# Mutating a nanobody against a histidine phosphatase family protein

The target is a histidine phosphatase family protein from Chloroflexota.

Target sequence: MQLYFIRHAQSENNQKWSDSGSNLGRFADPGITDLGKRQAQALAEFIANRQLVTAASPYDETNAGRIGLTHIYTSLMARAVLTANTVAEKIDLKLVGLEDAHEGGGVYLEDEETGELNGQPGKTPEELKSLSDRLVLPELNPNGWWNRPLEVREERVARARRLLASLLEQHGGTGDRIALFSHAAFFNYFLAAVFELDQRPPVWVYLNNTGISRFDFNGEENALVYSNRTEHLTPNLLS

Starting nanobody, numbered sequentially along the chain: EVQLVESGGGVVQPGGSLRLSCVASRIGYRIYAMAWYRQTPGNQRDWLATIRSDGYKRYADSVKGRFTVSRDNAKNTVYLQMNSLRPEDTALYYCRDVLDDYWGQGTLVTVSS

Predicted structure:
């Protein structure tokens, strides 16, 4: 299995518009900005131009930049779904939603009186399907896929390990090339799962919006081939 | 293990100023969202201000205009600048990493009348 971990495109600030008087929940789970849309389009074109894979090396050992996605997975957060959908449309693939691929903490808002981070429902299955007609969903709570308190810090590595184990169960030992659209903070917990650490690494690994990180899972050998590649972005699209 | 360490507390006269600091004990630990709270004996902790790494700031109405939150990314430190201090500002002041739910031990501020 080859895995391409991709951070979502640029999104709005979760609390930036809380004073608008709207009750639509858009502050807890924002979409992508106009810059984010341009980033996602550049990513989609970059991937589409690298979908043709010749079988000279199944692992692209020289790092020649072949991608050849066979499967696309996404976090259920709108910013990830919208980024992933742009790619899925361009390369004509289904988009599979994963509950465990969300950002650290889940879906939440800051309480304006107490400063506490309060869990929010997240989008319903119907609201998620409205973001992409390519989106395949697991069985979800009909009132919102999160619908629970802020995720405690201790659960985040366990969630990352569960996600990685699930992907290896489905794709391990295969030639599959999968994308996982997810989040910057979660990437650090995902690294803990890959490196078999009890906690996130003591060093913070940065990702740009739409930054690409490649992992190869080759039976008993695992490799981080590269992290945070942004070749698809011109300097004015970087964030 | 991460510990948040507050400093800069002390005794000050009414109308005076203090600057509190909060730093994480672990090198390389990044604070994404930091909040300041205060507590008087027998009461709940009151939220005062929040600052995020993206520059977002918010204040409780009780301190708006007198207190300013800031951060120095190079030092990985968050500050609370307290101006025009009053006897009712006497409290134990805490910093908290709101997302990871780490609390400091607190630093005492006494405003003597």
């Amino acid at each position: 299995m080859q895995l391409y971990f991709i951070r979502h495109a640029q999104s709005e600030n979760n609390q930036k518009w809380s004073d608008s008087g709207s009750n639509l929940g858009r502050f807890a789970d924002p979409g992508i900005t106009d810059l984010g849309k341009r980033q996602a389009q550049a990513l989609a074109e970059f991937i589409a131009n690298r979908q043709l894979v010749t079988a000279a090396s199944p692992y692209d050992e020289t790092n020649a930049g072949r991608i050849g996605l066979t499967h696309i997975y996404t976090s259920l957060m709108a910013r990830a779904v919208l980024t992933a959908n742009t790619v899925a449309e361009k390369i004509d693939l289904k988009l599979v939603g994963l509950e465990d691929a969300h950002e650290g903490g889940g879906v939440y808002l800051e309480d304006e009186e107490t400063g506490e981070l309060n869990g929010q429902p997240g989008k319903t299955p119907e609201e998620l399907k409205s973001l992409s007609d390519r989106l395949v969903l697991p069985e979800l709570n009909p009132n919102g896929w999160w619908n629970r308190p802020l995720e405690v810090r201790e659960e985040r590595v366990a969630r990352a390990r569960r996600l990685l184990a699930s992907l290896l169960e489905q794709h391990g030992g295969t030639g599959d090339r999968i994308a996982l659209f997810s989040h910057a903070a979660f990437f650090n917990y995902f690294l803990a799962a890959v490196f078999e650490l009890d906690q996130r690494p003591p060093v913070w690994v940065y990702l740009n919006n739409t930054g690409i990180s490649r992992f190869d899972f080759n039976g008993e050998e695992n490799a981080l081939v590269y992290s945070n590649r942004t070749e698809h972005l011109t300097p004015n699209l970087l964030s | 293990e991460v510990q948040l360490v507050e400093s800069g507390g002390g005794v000050v006269q009414p109308g005076g100023s203090l600057r509190l600091s909060c730093v994480a004990s672990r090198i390389g630990y990044r604070i994404y969202a930091m909040a300041w709270y205060r507590q008087t004996p027998g009461n709940q902790r009151d939220w005062l201000a929040t600052i995020r790494s993206d520059g977002y700031k918010r204040y409780a109405d009780s301190v708006k205009g007198r207190f300013t939150v800031s951060r120095d990314n190079a030092k990985n430190t968050v500050y609370l600048q307290m101006n025009s201090l009053r006897p009712e500002d006497t409290a134990l002041y805490y910093c908290r990493d709101v997302l990871d739910d780490y609390w400091g031990q607190g630093t005492l501020v006494t405003v003597s009348s």

All structures and binding changes here are predictions of a computational model, and none is measured.

## 1. R96Y/L99M/Y102D

In the binder's CDR3, Arg96 forms a salt bridge with target Glu116, and Tyr102 lies against target Arg153 and hydrogen-bonds to it. Leu99 rests on target Tyr108 and Leu117, with a backbone hydrogen bond to Arg156.

The variant ranks worse than the starting design, which remains the incumbent. The model cannot place it reliably. Removing a salt bridge and an aromatic contact together is plausibly costly, but their effects cannot be separated.

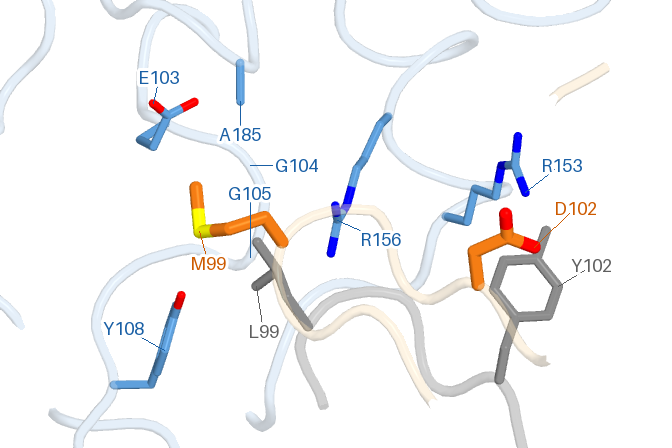
L99M and Y102D near target Tyr108, Arg153 and Arg156, with old side chains gray, new ones orange and target residues blue. Only one of the repeated predictions is pictured each time, with dashes for its possible hydrogen bonds; the description keeps to bonds found in a majority of the models.

## 2. Y56L

Binder Tyr56, in CDR2, only grazes target Gln15 and Glu110.

Predicted binding is essentially unchanged, and the incumbent stays. Leu56 settles against target Gln15. Elsewhere, binder Arg26 gains a hydrogen bond to the target's Pro202 backbone but nears the like charge of Arg200, while CDR3 loses contacts with target Arg153. These gains and losses may cancel.

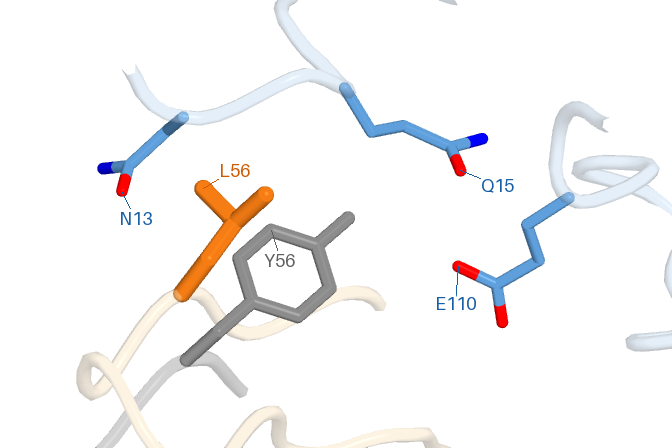
Y56L beside target Asn13, Gln15 and Glu110.

## 3. T50A/V98I/L99R

Thr50 in CDR2 hydrogen-bonds to target Glu110. In CDR3, Val98 and Leu99 cover target Leu117, and Leu99 also meets target Tyr108 and Arg156.

By the model, this variant is far less likely to bind, and it is dropped. No dependable complex emerges. Alanine lacks the hydroxyl for Glu110, and arginine brings charge to a hydrophobic patch near target Arg156, so either could contribute.

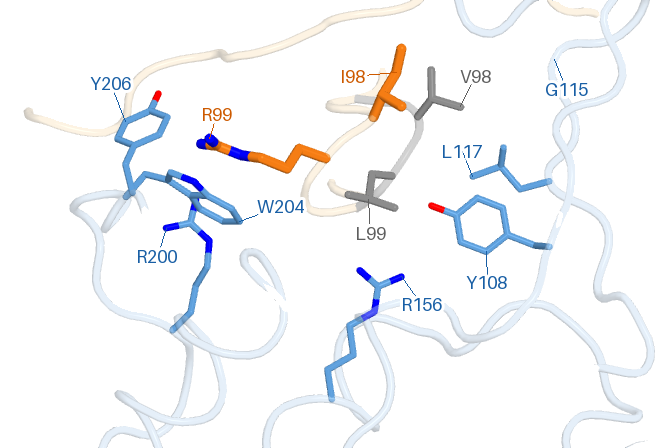
L99R and V98I with target Tyr108, Leu117 and Arg156.

## 4. L99V/Y102N

Binder Leu99 sits on target Tyr108 and Leu117, while binder Tyr102 both leans on and hydrogen-bonds to target Arg153.

The pair ranks far worse than the incumbent and is discarded. Its placement is uncertain, but both new side chains are shorter and may fail to reach the surfaces that CDR3 normally covers.

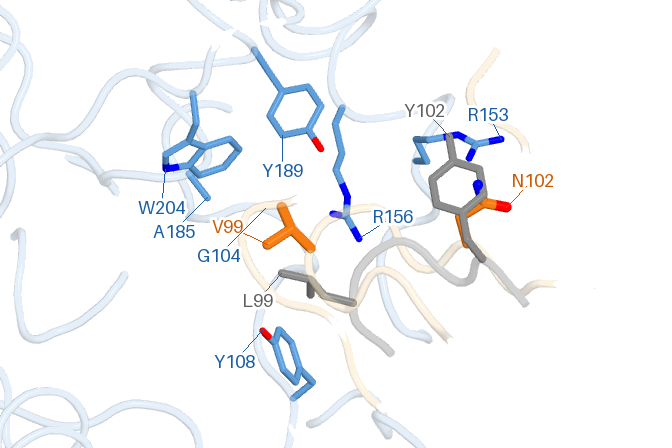
L99V and Y102N among target Tyr108, Arg153, Arg156 and Tyr189.

## 5. R30N/R58K/R96N

Three binder arginines change. Arg30 in CDR1 hydrogen-bonds to target Tyr206, Arg58 in CDR2 pairs with target Glu110 and bonds to the Glu112 backbone, and Arg96 pairs with target Glu116.

The mutations are predicted to weaken binding greatly, so the incumbent holds. The model finds no convincing arrangement. Less positive charge facing the target's acidic stretch is one possible cause.

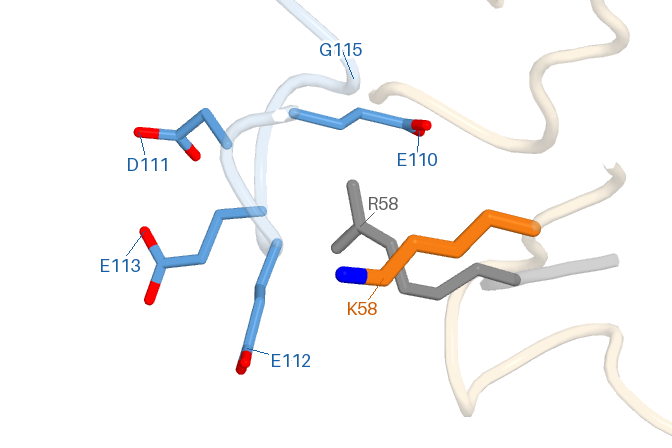
R58K facing target Glu110, Asp111, Glu112 and Glu113.

## 6. G28P

Gly28 in the binder's CDR1 makes only glancing contact with target Pro202.

The modelled interface improves, and this variant becomes the incumbent. Pro28 lies against target Trp204, although binder Arg26 leaves target Pro202. Proline offers a nonpolar ring to the indole and restricts the loop's backbone, and either property could explain the gain.

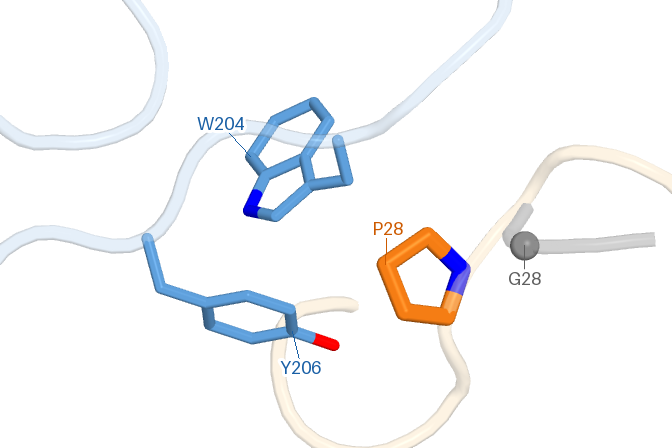
G28P near target Trp204 and Tyr206, with the old binder overlaid on the new pose.

## 7. R52N/D100Q/Y102W

Arg52 in CDR2 brushes target Asn13 and Gln15. Asp100 in CDR3 has a salt bridge to target Arg156 and a backbone hydrogen bond to Arg153, which binder Tyr102 also holds.

The ranking is far worse, and none of the mutations is kept. There is no trustworthy geometry to inspect. Glutamine gives up the charge that matches Arg156 and tryptophan lacks tyrosine's hydroxyl, which may loosen the hold on this basic patch.

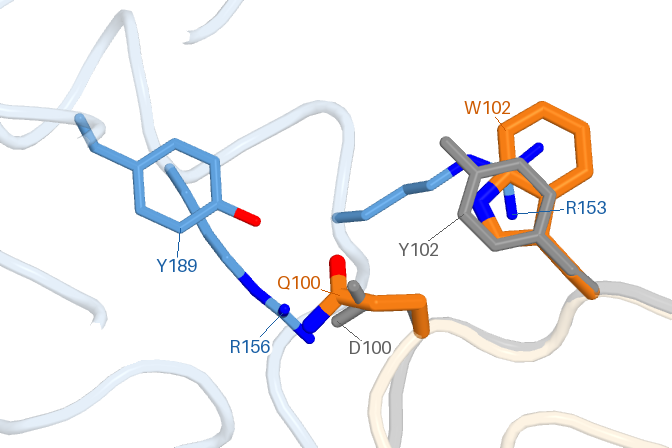
D100Q and Y102W by target Arg153, Arg156 and Tyr189, with the variant overlaid on the earlier pose.

## 8. Y56F/K57T

In CDR2, Tyr56 skims target Gln15 and Leu24, and Lys57 has no consistent partner.

The model rates the variant more likely to bind, so both mutations join Pro28 in the incumbent. Phe56 rests against target Lys16, and Thr57 lightly meets target Trp17. Without its hydroxyl, the ring may fit better along the lysine's aliphatic stem, though K57T could share the credit.

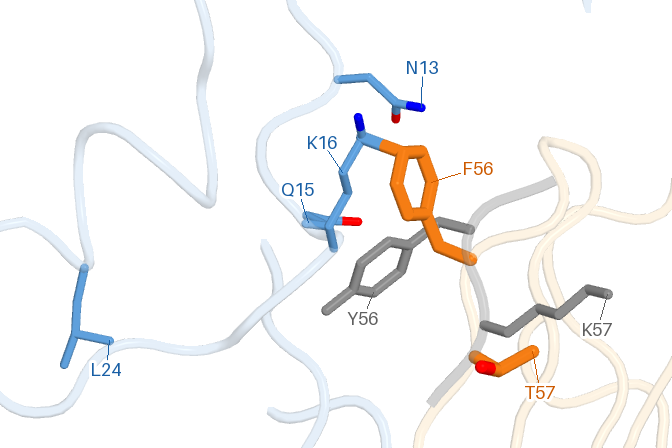
Y56F and K57T near target Gln15, Lys16 and Leu24.

## 9. R52W

In the incumbent, binder Arg52 lies along target Gln15 and hydrogen-bonds to its backbone.

Predicted binding weakens sharply, and the mutation is rejected. The model no longer settles on a complex. The rigid, bulky indole probably fits poorly where the flexible arginine reaches the target backbone.

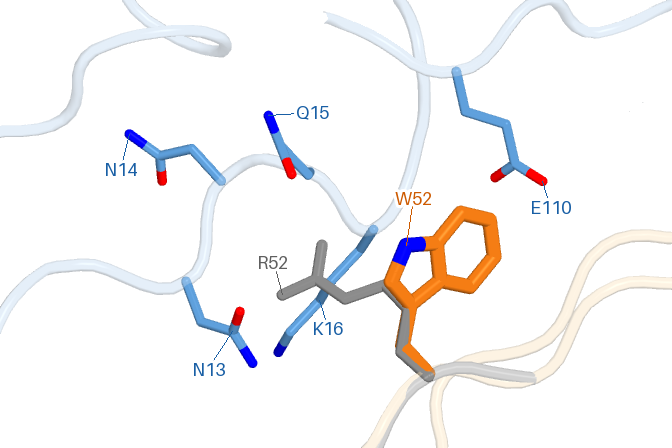
R52W beside target Asn13, Gln15 and Glu110, with the variant superposed on the earlier pose.

## 10. P28L/Y32L

In CDR1, Pro28 contacts target Trp204, while Tyr32 just reaches target Gln15 and Tyr108.

The modelled interface deteriorates severely, leaving the incumbent in place. The binder shifts: Leu28 meets target Val203, Leu32 takes target Trp204, and binder Tyr29 gains target Arg200 and Pro202. Meanwhile, binder Leu99 loses target Tyr108 and Leu117, and framework Tyr37 loses its bond to the target's Thr114 backbone. The new CDR1 contacts seem to come at the expense of more valuable ones.

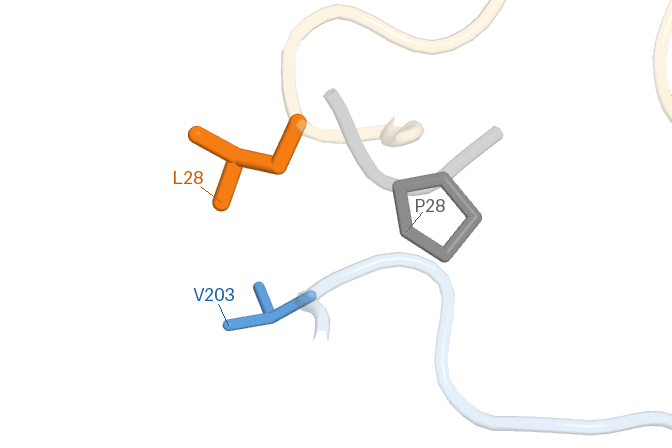
P28L next to target Val203, with the old binder overlaid on the new pose.

## 11. T50I/D101K

Binder Thr50 hydrogen-bonds to target Glu110, and Asp101 in CDR3 makes a backbone hydrogen bond with target Arg153.

This variant ranks far worse and is set aside, with no reliable structure to explain why. Isoleucine cannot replace the hydroxyl's bond to Glu110, and lysine may be repelled by Arg153.

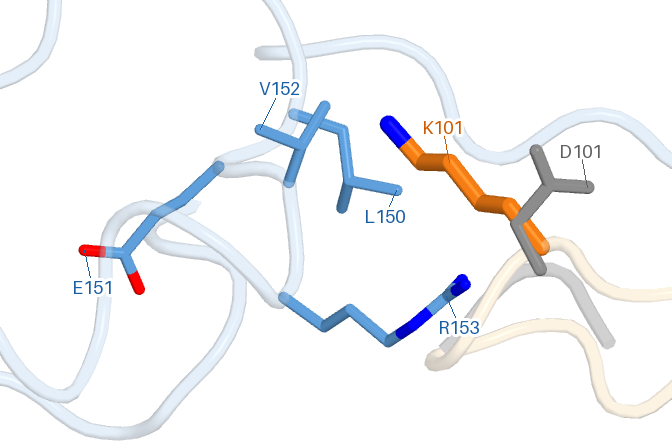
D101K near target Leu150, Glu151 and Arg153, with the variant placed on the earlier pose.

## 12. D54Y/F56H

In CDR2, Asp54 hydrogen-bonds to target Asn13, and Phe56 leans on target Lys16.

Binding is less likely by the model, so the incumbent stands. Tyr54 only grazes target Asn14, His56 lies against target Trp17, Gly21 and Ser22, and binder Arg52 gains a salt bridge to target Glu110. These additions apparently do not repay the loss of the aspartate's bond and the more hydrophobic ring.

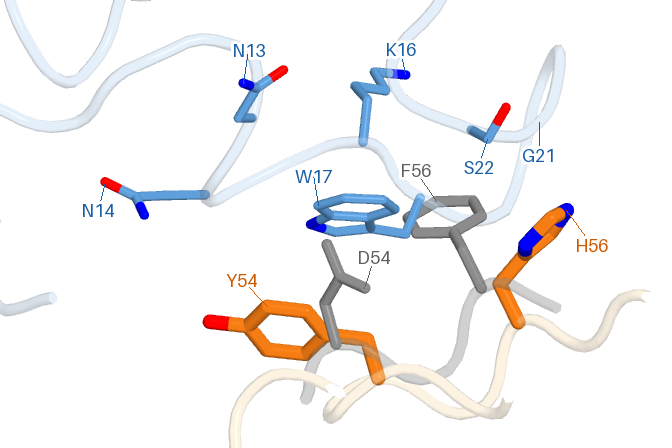
F56H and D54Y with target Asn13, Asn14, Lys16 and Trp17.

## 13. R52Y/R58N/V98K

Binder Arg52 holds the target's Gln15 backbone. Binder Arg58 forms a salt bridge with target Glu110 and touches Trp17 and Glu112, while binder Val98 rests on target Leu117.

The variant ranks better and takes over as incumbent. Lys98 keeps the Leu117 contact, pairs with Glu110 and bonds to the target's Gly115 backbone. Tyr52 and Asn58 also hydrogen-bond to Glu110. Target Arg26 now lies against binder Tyr52 and Phe56, with a hydrogen bond to binder Tyr32 and a salt bridge to binder Asp54.

Binder Tyr37 and Leu99 lose target Thr114 and Leu117, respectively. The networks around Glu110 and Arg26 probably outweigh this, although no single mutation can be credited.

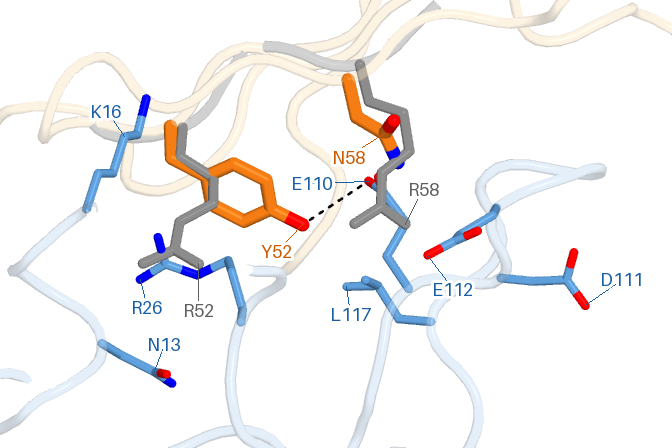
R58N and R52Y around target Arg26, Glu110 and Glu112.

## 14. Y32D/Y52A

Binder Tyr32 hydrogen-bonds to target Arg26. Binder Tyr52 lies against that arginine and bonds to target Glu110.

The model predicts weaker binding, and both tyrosines stay. Asp32 finds no lasting partner, and Ala52 scarcely reaches Arg26. Reach and aromatic surface appear to serve this arginine better than an opposite charge on a short side chain at position 32.

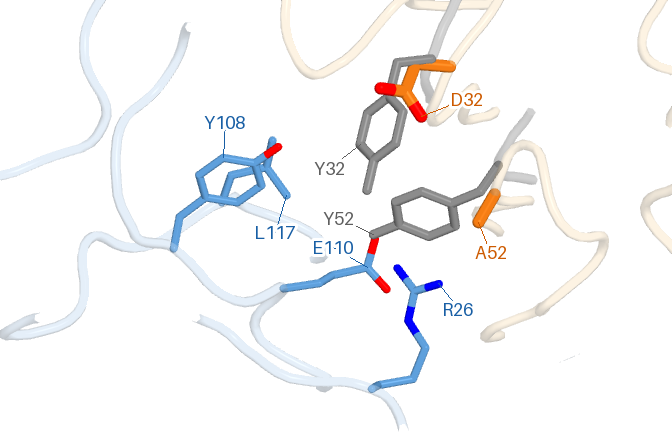
Y52A and Y32D near target Arg26, Tyr108 and Glu110.

## 15. P28I/Y29F/Y32S

In CDR1, Pro28 covers target Val203 and Trp204, Tyr29 lies on target Arg200 and Trp204, and Tyr32 bonds to target Arg26.

The combination ranks far below the incumbent and is abandoned. Its binding geometry is unresolved. Losing proline's rigidity and both tyrosine side chains may unsettle the loop, but the individual costs are unknown.

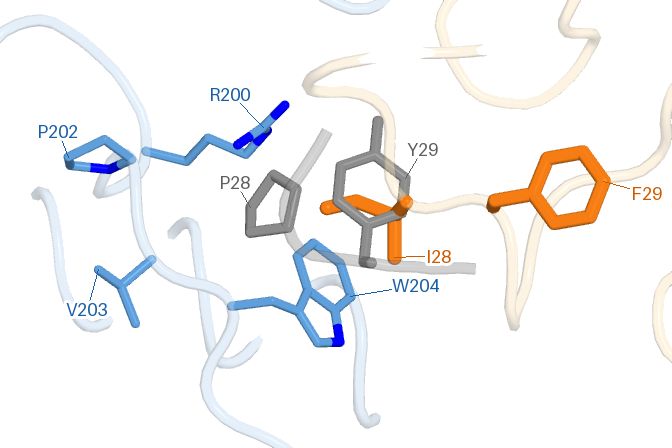
P28I and Y29F by target Arg200, Val203 and Trp204, with the variant overlaid on the earlier pose.

## 16. A33I

Ala33 in the binder's CDR1 has no persistent contact with the target.

The mutation is predicted to strengthen binding and enters the incumbent. Ile33 reaches target Tyr108 and Leu117, while binder Tyr52 loses its hydrogen bond to target Glu110. The larger nonpolar side chain likely fills space that alanine leaves open over this hydrophobic patch.

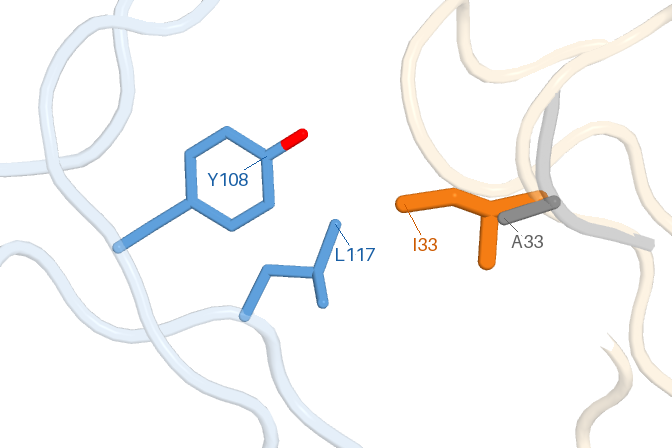
A33I with target Tyr108 and Leu117.

## 17. K98R

Binder Lys98 pairs with target Glu110, bonds to the Gly115 backbone and runs along Leu117.

The modelled interface deteriorates greatly, so lysine stays. Arg98 keeps the Gly115 and Leu117 contacts but loses the salt bridge. CDR1 also rearranges: Arg30 gains target Tyr206 and Ile31 gains target Ala185 and Trp204, while Pro28 and Tyr29 lose target Val203 and Arg200, respectively. With charge unchanged, the likely problem is that the broader guanidinium group cannot sit where lysine's amine does.

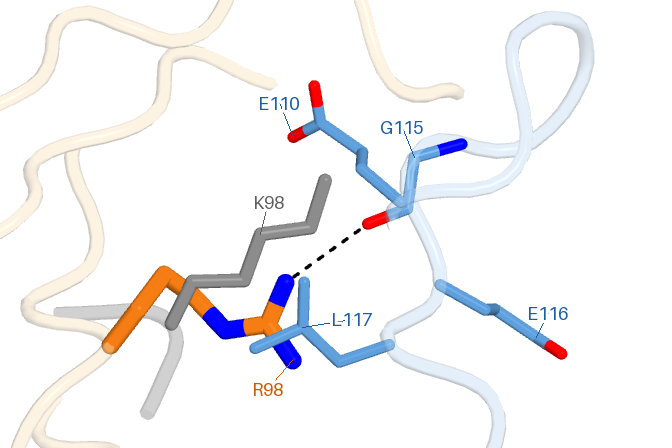
K98R among target Glu110, Gly115, Glu116 and Leu117.

## The best design and what the predictions favor

Variant 16 is the best overall and ranks far better than the start. It carries G28P/A33I/R52Y/Y56F/K57T/R58N/V98K, and its interface is confidently predicted.

Final sequence: EVQLVESGGGVVQPGGSLRLSCVASRIPYRIYIMAWYRQTPGNQRDWLATIYSDGFTNYADSVKGRFTVSRDNAKNTVYLQMNSLRPEDTALYYCRDKLDDYWGQGTLVTVSS

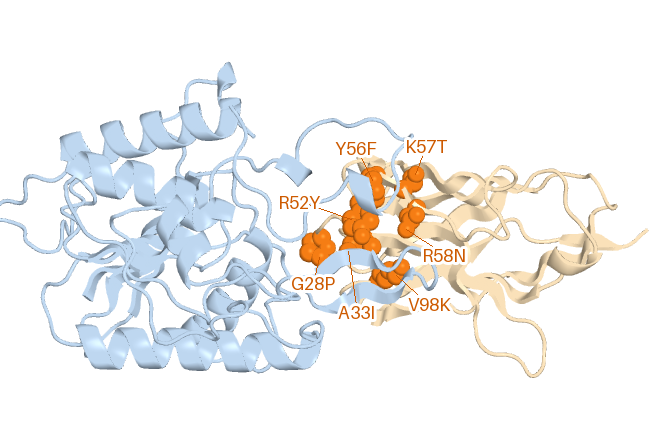
The final complex, with the target pale blue, the binder pale orange and side chains that differ from the start as orange spheres.

At target Glu110, the predictions favor a lysine at binder position 98, supported by small hydrogen-bond donors, Thr50 and Asn58. Framework Trp47 covers the adjoining target stretch from Glu112 to Gly115. The hydrophobic patch at target Tyr108 and Leu117 suits aliphatic side chains with enough reach: binder Ile33 contacts both, and Leu99 spans target Tyr108 and Leu150.

The target's arginines are best matched by aromatic and acidic residues together. Binder Tyr32, Tyr52, Asp54 and Phe56 surround target Arg26, while binder Asp100 and Tyr102 engage the patch formed by target Arg153 and Arg156. In CDR1, Pro28 and Tyr29 present rings to target Trp204, and Tyr29 also bonds to target Arg200.

The clearest things to avoid, each tested alone, are arginine at binder position 98 and tryptophan at 52. Evidence from combined mutations also argues against replacing Pro28 or Leu99, removing Thr50's hydroxyl, shortening the tyrosines at 32, 52 and 102, or taking negative charge from positions 100 and 101.